The target is the tRNA threonylcarbamoyladenosine biosynthesis protein TsaE from Alkalispirochaeta, and the binder is an antibody Fv, with each chain numbered sequentially.

Target sequence: MIITLQGDLGAGKSVFARALGRALGVEEPMPSPTFSLVHEYQGRLPLLHIDLYRLSGEDEFDLLGLEEAMEGAATLVEWPERAPRLLEEAAVRVTITIASQAPHPHDQIRTITIE

Starting design: VH: EVKLVESGGGLVKPGGSLKLSCAASGFSFKYDSMSWVRQSPEKRLEWVAEVYPNGGITYYPDTVTGRFTISRDNAKNILYLEMSSLRSEDTAMYYCTRWGRDDDSGILFNYWGQGTLVTVSA VL: DILLTQSPASLSASVGETVTITCRASENIYSLFAWYQQKQGKSPQLLVYNENDLAEGVPSRFSGSGSDTQFSLKINTLQPEDFGTYYCQHFSISTSTFGGGTKLEIK

A model of the two together, with the target as the first chain:
Amino acid sequence: MIITLQGDLGAGKSVFARALGRALGVEEPMPSPTFSLVHEYQGRLPLLHIDLYRLSGEDEFDLLGLEEAMEGAATLVEWPERAPRLLEEAAVRVTITIASQAPHPHDQIRTITIE
Amino acid sequence: EVKLVESGGGLVKPGGSLKLSCAASGFSFKYDSMSWVRQSPEKRLEWVAEVYPNGGITYYPDTVTGRFTISRDNAKNILYLEMSSLRSEDTAMYYCTRWGRDDDSGILFNYWGQGTLVTVSA
Amino acid sequence: DILLTQSPASLSASVGETVTITCRASENIYSLFAWYQQKQGKSPQLLVYNENDLAEGVPSRFSGSGSDTQFSLKINTLQPEDFGTYYCQHFSISTSTFGGGTKLEIK
Repeated sequence: MIITLQGDLGAGKSVFARALGRALGVEEPMPSPTFSLVHEYQGRLPLLHIDLYRLSGEDEFDLLGLEEAMEGAATLVEWPERAPRLLEEAAVRVTITIASQAPHPHDQIRTITIE
Repeated sequence: EVKLVESGGGLVKPGGSLKLSCAASGFSFKYDSMSWVRQSPEKRLEWVAEVYPNGGITYYPDTVTGRFTISRDNAKNILYLEMSSLRSEDTAMYYCTRWGRDDDSGILFNYWGQGTLVTVSA
Repeated sequence: DILLTQSPASLSASVGETVTITCRASENIYSLFAWYQQKQGKSPQLLVYNENDLAEGVPSRFSGSGSDTQFSLKINTLQPEDFGTYYCQHFSISTSTFGGGTKLEIK
């Protein structure tokens, strides 16, 4: 139900989000929700794509009032560090890091850790 | 078609109050953060309020804290800005703005309304 | 609070020229950042968000760049429709800030 996604800007989080959406039958692009906070999609089941970067902490996440929408939905959460309880509740925790110091961006190796 | 239409501006004396409205159509209002941004006669832009999707989280700059209140009615697709203790410095064109995703194309967008003018003058 | 200093405040240029507008932040910022164009009598319109993501319908002659404390908008081969005022905006936790604007005028 809850999937957390950690990684710096440029680490490949949007590629992972798009792949998850496609696996659930979401055909449209899935831009980062950093500016809008929450994007809702409909695939085989509802998909919520949430970015917590702009939140100050867990109390503000609770105030978003997403509990009902998250029931029966796949919920992908970027920057879950802003709400640590989500990391504890996550069914899947994904971390994407740049594993090499290559000078050209497209030559950089990404490591994806799934827990 | 996505539309944001502001209303409620007008002429008011210092110390007065106004309530602005922004009617939204053509999209789901429920999960977007919404903002008010004002443009002074000198053409400077200032963000003056933001409300998160459920209405429970609001933010204001120091210039308006305690005087302005943003709120939203998701059932009616209306954003509000209640302004009190108005000063001449509050004279501006007030825009509502929104970041969101187009449900049909999936493309990220940022929309502004046409604005509503607030003039605070003795 | 993060201050954005936008420069130049005013710029005269001819069609076909390449111009660059900058915003300097008072501290290091992530690229949660946007550039807007405002034509006379209209509301602002998004051009570029993040480092270099173009908004829908924006021509490729517009590009963004920068990191840390300095961000730039570049307009290659100016067209007549590019004259107007440009603003930068940064978003952070609980706040956002606009630059002071750059008026781009025909020489």

Every structure described here is a computed model, and whether a mutation strengthens, weakens or leaves binding unchanged is likewise a computed judgement, not a measurement.

The first variant carries heavy-chain Y59W. In the starting design, Y59 sits in CDR-H2, where it hydrogen-bonds to the target's E60 and lies against it. The prediction separates the two designs hardly at all, so Y59 stays. In the model the binder settles into a different pose, with W59 against the target's L63 instead of E60. The new nonpolar contact may roughly offset the lost polar one.

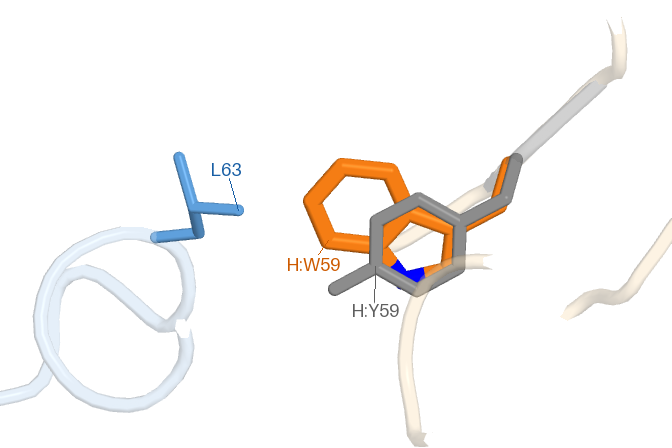
Close-up of heavy-chain Y59W, with the old side chain in gray, the new one in orange and the target's L63 in blue; the old binder is laid onto the new pose. In every panel, a dashed line is a polar contact in that particular model; the description keeps to bonds found in a majority of the models.

The next variant pairs heavy-chain Y31R with light-chain I93Q. Y31, in CDR-H1, rests on the target's V38, E40 and L66; I93, in CDR-L3, touches S56 and R82. The pair is expected to be a weaker binder, and neither mutation is kept. The model is too uncertain to read new contacts from. A charged arginine may suit the nonpolar V38 and L66 poorly, but the pairing leaves the share of each mutation open.

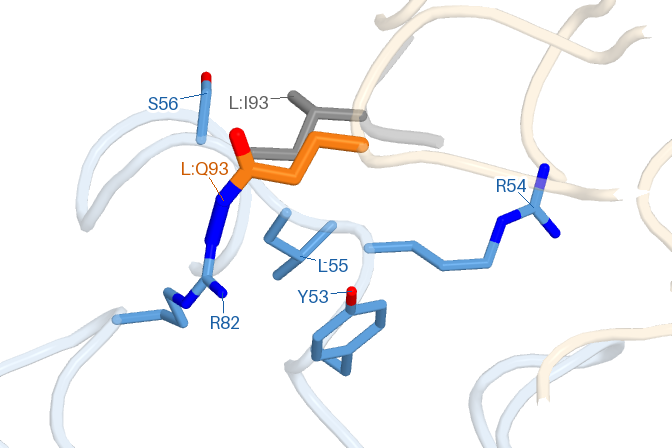
Close-up of light-chain I93Q near the target's Y53, R54, L55, S56 and R82.

Heavy-chain W99T and light-chain N50L come together in the following variant. W99, in CDR-H3, lies against the target's F35 and S36, while N50, in CDR-L2, makes only marginal contact with F35. This variant falls far behind in the prediction and is dropped. Its binding pose cannot be trusted in detail. Losing the large aromatic surface beside F35 is a plausible cause, though N50L is not ruled out.

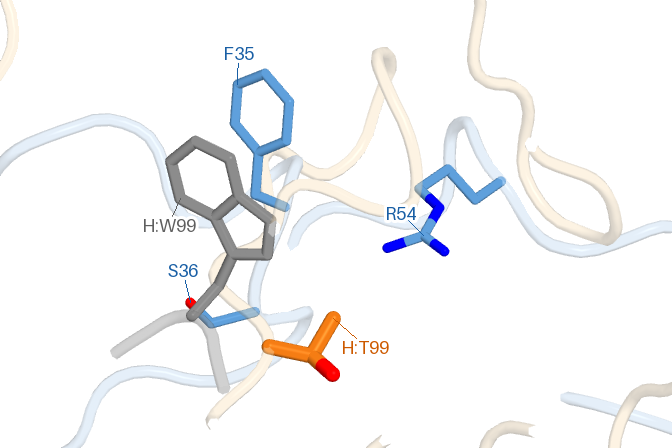
Close-up of heavy-chain W99T near the target's F35, S36 and R54, with the variant laid onto the earlier design's pose.

A single mutation follows, light-chain L32V in CDR-L1. L32 contacts the target's T34, F35, Y53 and R54. The variant comes out ahead in the prediction and becomes the best design so far. V32 keeps T34, F35 and Y53 but gives up R54. Elsewhere, light-chain N50 now rests on F35, and light-chain F91 reaches R54. The smaller valine may leave room for these neighbors to come closer.

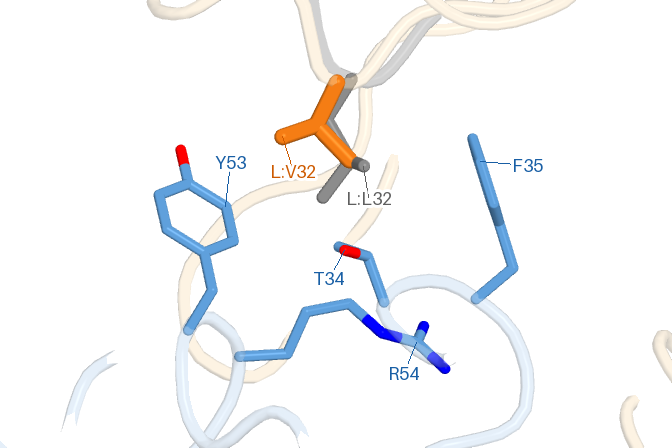
Close-up of light-chain L32V near the target's T34, F35, Y53 and R54.

With V32 in place, the next variant combines heavy-chain G106F and light-chain F91G. G106, in CDR-H3, only grazes the target's E28, P29 and P31; F91, in CDR-L3, lies against F35 and R54. The combination is predicted to bind far more weakly, so both residues revert. No reliable interface emerges from the model. Glycine has no side chain to replace the ring beside F35, which may contribute, but the effect of F106 cannot be separated from it.

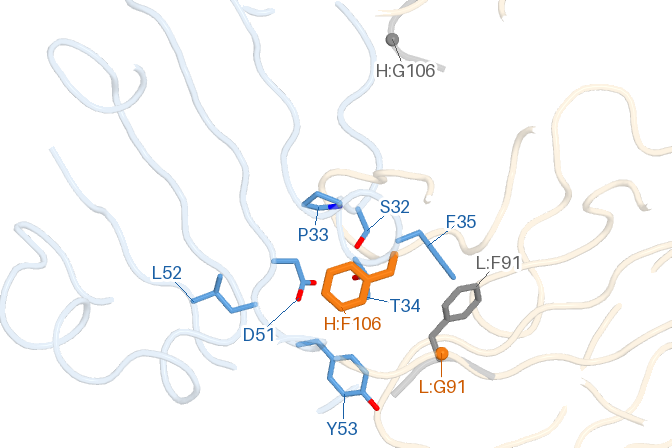
Close-up of heavy-chain G106F and light-chain F91G near the target's S32, P33, T34, F35, D51, L52 and Y53, with the variant laid onto the earlier design's pose.

Light-chain S31T and I93E are tried together. S31, in CDR-L1, has a slight contact with the target's L9, and I93 touches S56 and R82. Predicted binding drops sharply, and the best design so far is unchanged. The new contacts cannot be read with confidence. Nor do the old ones explain the result: a negative glutamate near the positive R82 might have been expected to help.

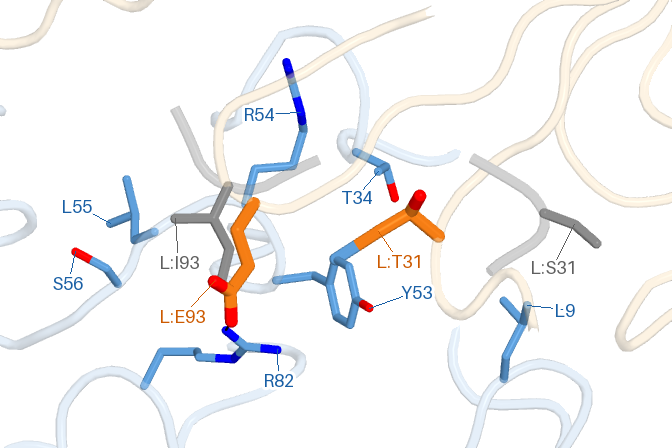
Close-up of light-chain I93E and S31T near the target's L9, T34, Y53, R54, L55, S56 and R82.

The next variant brings back heavy-chain Y59W, now alongside heavy-chain Y52L, also in CDR-H2. Y52 lies against the target's L37, L55 and L64, and its side chain hydrogen-bonds to the backbone of R54; Y59 contacts and hydrogen-bonds to E60. Together they are expected to make a stronger binder, and both are carried forward. L52 retains L37 and L64, while W59 covers R54, L55 and E60 and hydrogen-bonds to E60. Heavy-chain S33 loses its hydrogen bond to the backbone of F35. The wider reach of tryptophan may help here, but Y59W alone made no difference in the starting design, so the gain belongs to the pair in its new context.

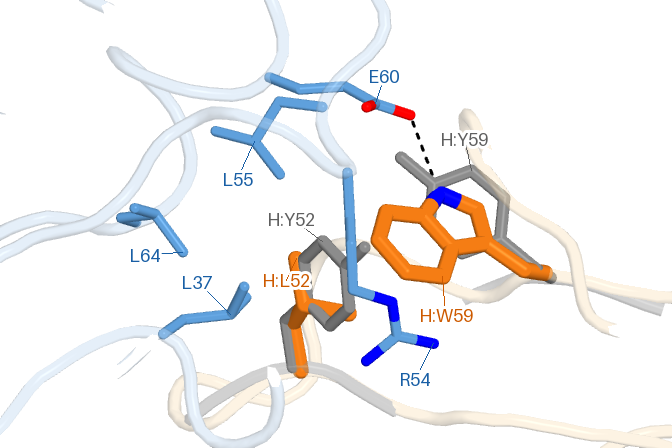
Close-up of heavy-chain Y52L and Y59W near the target's L37, R54, L55, E60 and L64.

Light-chain S92H changes a CDR-L3 residue at the margin of the interface, where S92 has only slight contact with the target's Y53 and R54. The prediction finds no real difference, and S92 remains. H92 has the same slight contacts, which probably explains why so little changes.

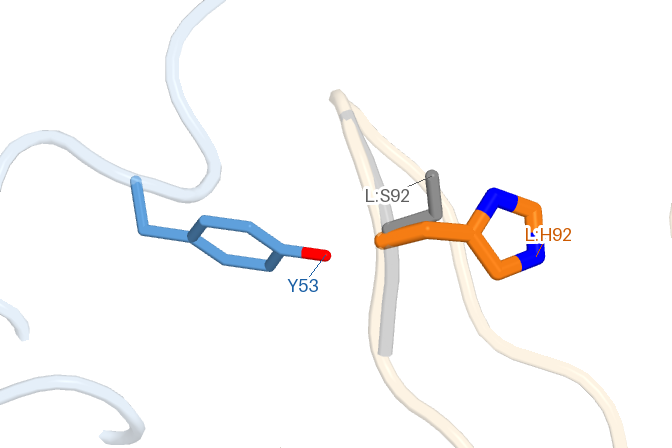
Close-up of light-chain S92H near the target's Y53.

Light-chain I93S returns to the position beside the target's S56 and R82, this time as a lone mutation. Predicted binding holds level, and I93 is retained. S93 gives up both nonpolar contacts, but its side chain hydrogen-bonds to the backbone of L55, a polar contact that may compensate.

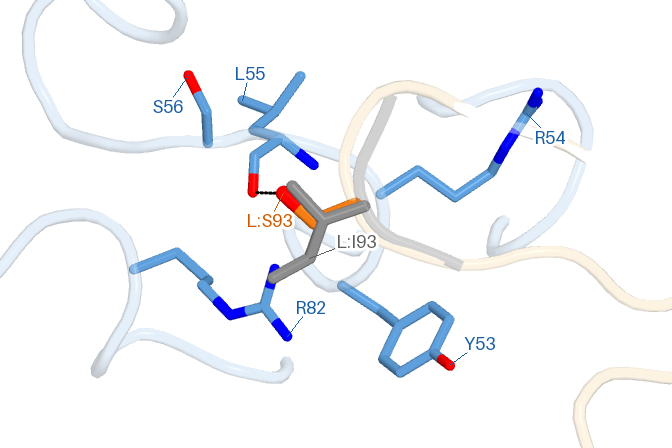
Close-up of light-chain I93S near the target's Y53, R54, L55, S56 and R82.

Another variant joins heavy-chain W99H to light-chain Y30L. W99 still lies against the target's F35 and S36, and Y30, in CDR-L1, contacts Y53 and W79. The variant comes out far behind in the prediction, and both original residues stay. The modelled pose is too doubtful to show what replaces their contacts. Both mutations shrink a large aromatic side chain that faces aromatic target residues, a likely but unseparated cause.

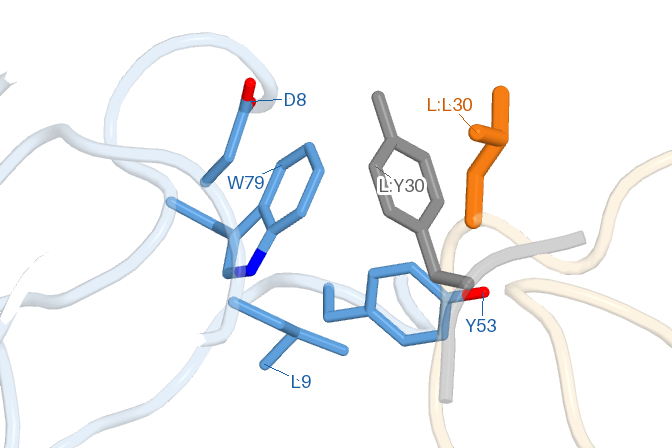
Close-up of light-chain Y30L near the target's D8, L9, Y53 and W79, with the variant laid onto the earlier design's pose.

Heavy-chain W59K and W99D are then made together. W59 spans the target's R54, L55 and E60, with a hydrogen bond to E60; W99 covers F35 and S36. This is expected to be a much weaker binder, and neither mutation is adopted. The model gives no dependable new contacts. A negative aspartate is a poor match for the nonpolar F35, although K59 may also do harm.

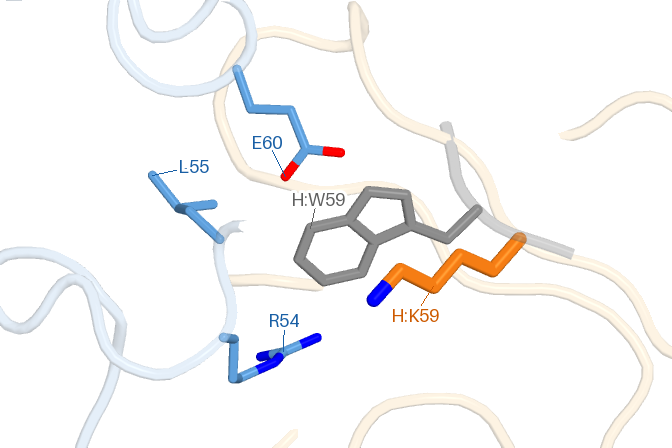
Close-up of heavy-chain W59K near the target's R54, L55 and E60.

Heavy-chain Y31M tests the CDR-H1 position by itself. In the best design so far, Y31 touches the target's V38 and E40. The change leaves predicted binding about where it was, and Y31 is kept. M31 holds V38 and E40 and also meets L66. Methionine is large and nonpolar enough to be a reasonable stand-in for tyrosine here.

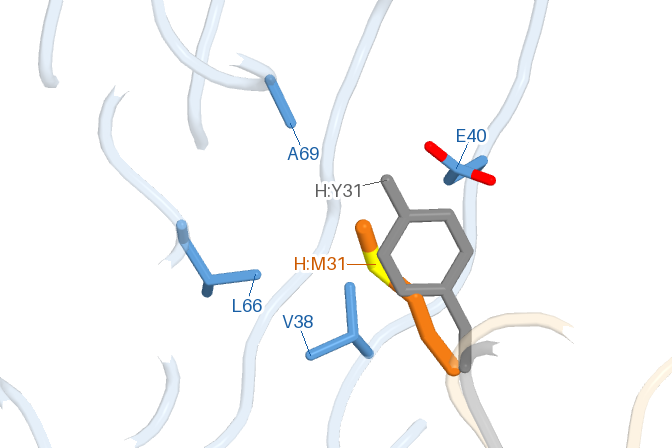
Close-up of heavy-chain Y31M near the target's V38, E40, L66 and A69.

The next variant restores two starting residues through heavy-chain W59Y and light-chain V32L. W59 contacts the target's R54, L55 and E60 and hydrogen-bonds to E60, while V32 touches T34, F35 and Y53. Predicted binding is far weaker, and W59 and V32 remain. Y59 keeps only E60, including the hydrogen bond, and L32 keeps T34 and Y53 but not F35. Heavy-chain S33 regains its hydrogen bond to the backbone of F35, but heavy-chain I57 loses L64 and light-chain N50 loses F35. The overall loss of nonpolar contact may be responsible; how much each mutation costs is unclear.

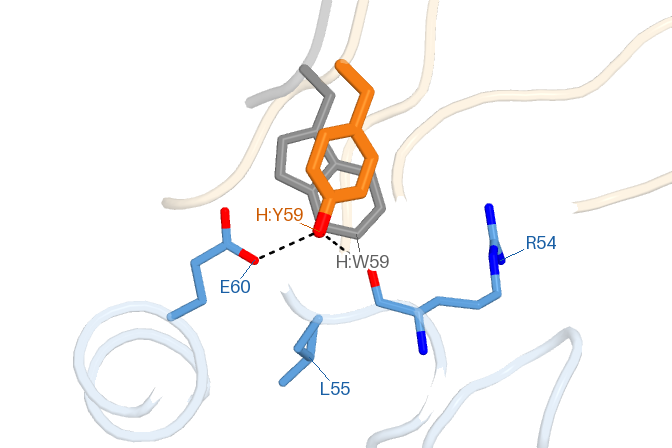
Close-up of heavy-chain W59Y near the target's R54, L55 and E60.

Heavy-chain P53F and R101K form the following variant. P53, in CDR-H2, just meets the target's S36, L37 and L64. R101, in CDR-H3, forms a salt bridge with E28, contacts P31, H39 and Y41, and hydrogen-bonds through its side chain to the backbone of E40. The pair comes out far ahead in the prediction, and both mutations enter the best design so far. F53 now lies against V38, L64 and L66. K101 keeps H39, Y41 and the bond to the backbone of E40 but loses E28 and P31, while heavy-chain L108 gains F35. A large nonpolar ring suits the surface F53 meets, which may drive the gain, though R101K is not tested apart from it.

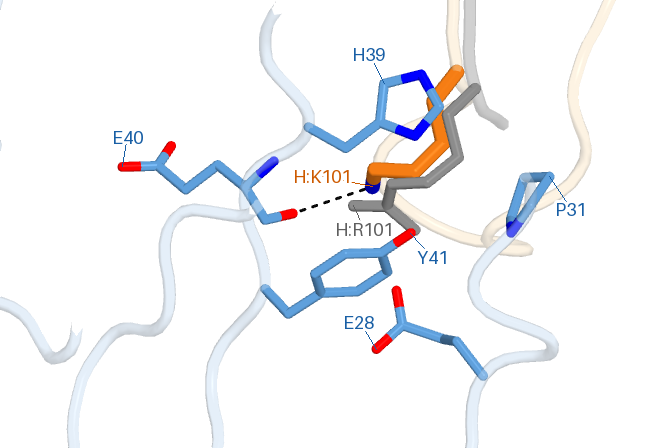
Close-up of heavy-chain R101K near the target's E28, P31, H39, E40 and Y41.

Heavy-chain F53W now accompanies light-chain F33R. F53 covers the target's V38, L64 and L66, and F33, in CDR-L1, has a slight contact with F35. The variant matches the best design so far in the prediction without replacing it. W53 covers the same three residues, and R33 still has only slight contact with F35. Light-chain Y30 gains hydrogen bonds to K13 and W79, and light-chain N50 gains one to T34, without a predicted benefit. Tryptophan probably serves much as phenylalanine does, both being large and aromatic.

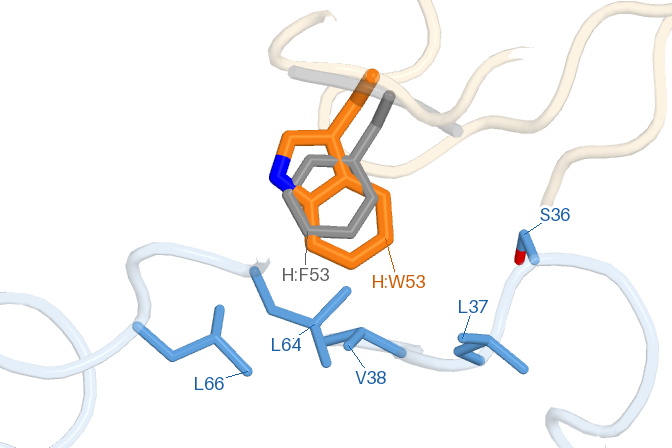
Close-up of heavy-chain F53W near the target's S36, L37, V38, L64 and L66.

Heavy-chain S105H and light-chain S94L are combined next. S105, in CDR-H3, lightly touches the target's E28 and P29; S94, in CDR-L3, shares a backbone-to-backbone hydrogen bond with R54. Predicted binding falls steeply, and both serines stay. The model adopts a different pose: H105 lightly touches G10, and L94 lies against E60 and L63, with its backbone hydrogen-bonding to E60. The bulkier side chains may disfavor the earlier pose, but the contacts do not show which matters more.

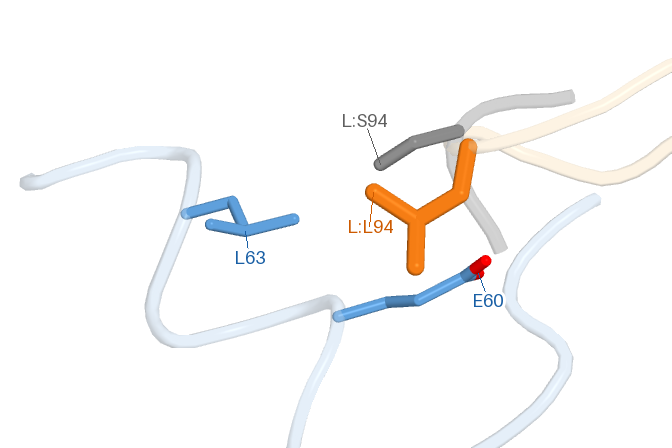
Close-up of light-chain S94L near the target's E60 and L63, with the old binder laid onto the new pose.

Heavy-chain G106P and light-chain F91L revisit two positions together. G106 lightly touches the target's E28, P29 and P31, and F91 lies against F35 and R54. The variant is predicted to be a far weaker binder, so G106 and F91 are retained. P106 rests on P29, and L91 still meets F35 and R54. Heavy-chain S33 gains a hydrogen bond to the backbone of F35 but loses S36; heavy-chain L52 gains L64, and light-chain A34 gains F35. Heavy-chain F53, however, loses V38 and L64. That lost nonpolar contact may matter, but the contacts do not fully explain so large a drop.

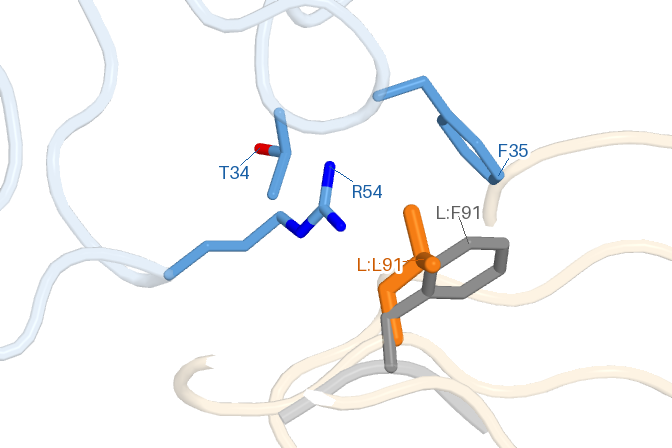
Close-up of light-chain F91L near the target's T34, F35 and R54.

The overall best is therefore the design with heavy-chain Y52L, P53F, Y59W and R101K and light-chain L32V. It is predicted to bind far more strongly than the starting design, and its modelled interface is confident.

Final design: VH: EVKLVESGGGLVKPGGSLKLSCAASGFSFKYDSMSWVRQSPEKRLEWVAEVLFNGGITWYPDTVTGRFTISRDNAKNILYLEMSSLRSEDTAMYYCTRWGKDDDSGILFNYWGQGTLVTVSA VL: DILLTQSPASLSASVGETVTITCRASENIYSVFAWYQQKQGKSPQLLVYNENDLAEGVPSRFSGSGSDTQFSLKINTLQPEDFGTYYCQHFSISTSTFGGGTKLEIK

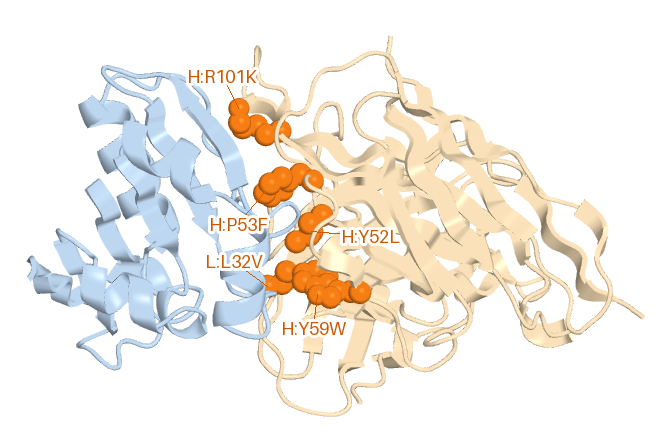
The whole final complex, with the target in pale blue, the binder in pale orange and the side chains that differ from the start as orange spheres.

What the predictions favor for this target is, first, a close nonpolar and aromatic surface around its F35. Heavy-chain W99 and light-chain F91 should stay aromatic: every replacement tried is far worse, though always alongside a second mutation. For F91 that partner is always a change at heavy-chain G106, so keeping that glycine is prudent too. Light-chain V32 looks better than the larger leucine, and light-chain Y30 is best left as it is, with the caution that its one replacement came with a change at W99.

The target's V38, L64 and L66 favor a large aromatic residue at heavy-chain position 53, where phenylalanine and tryptophan appear equivalent. Nearby, position 31 accepts tyrosine or methionine, while arginine is doubtful. Tryptophan at position 59 can span R54, L55 and E60, but its value seems to depend on its surroundings, including leucine at position 52. Lysine at position 101 is compatible with the best prediction, so the salt bridge to E28 seems dispensable in that setting.

At the edge of the site, light-chain position 93 tolerates isoleucine or serine, whereas glutamine and glutamate appear only in weaker predicted pairs. Light-chain S92 matters little, but S94 and heavy-chain S105 are safer unchanged. Heavy-chain K30 and E50, modelled in salt bridges with the target's E40 and R54, are sensible to keep, although no variant tests them. Above all, the predictions advise against small or charged replacements where the binder meets F35.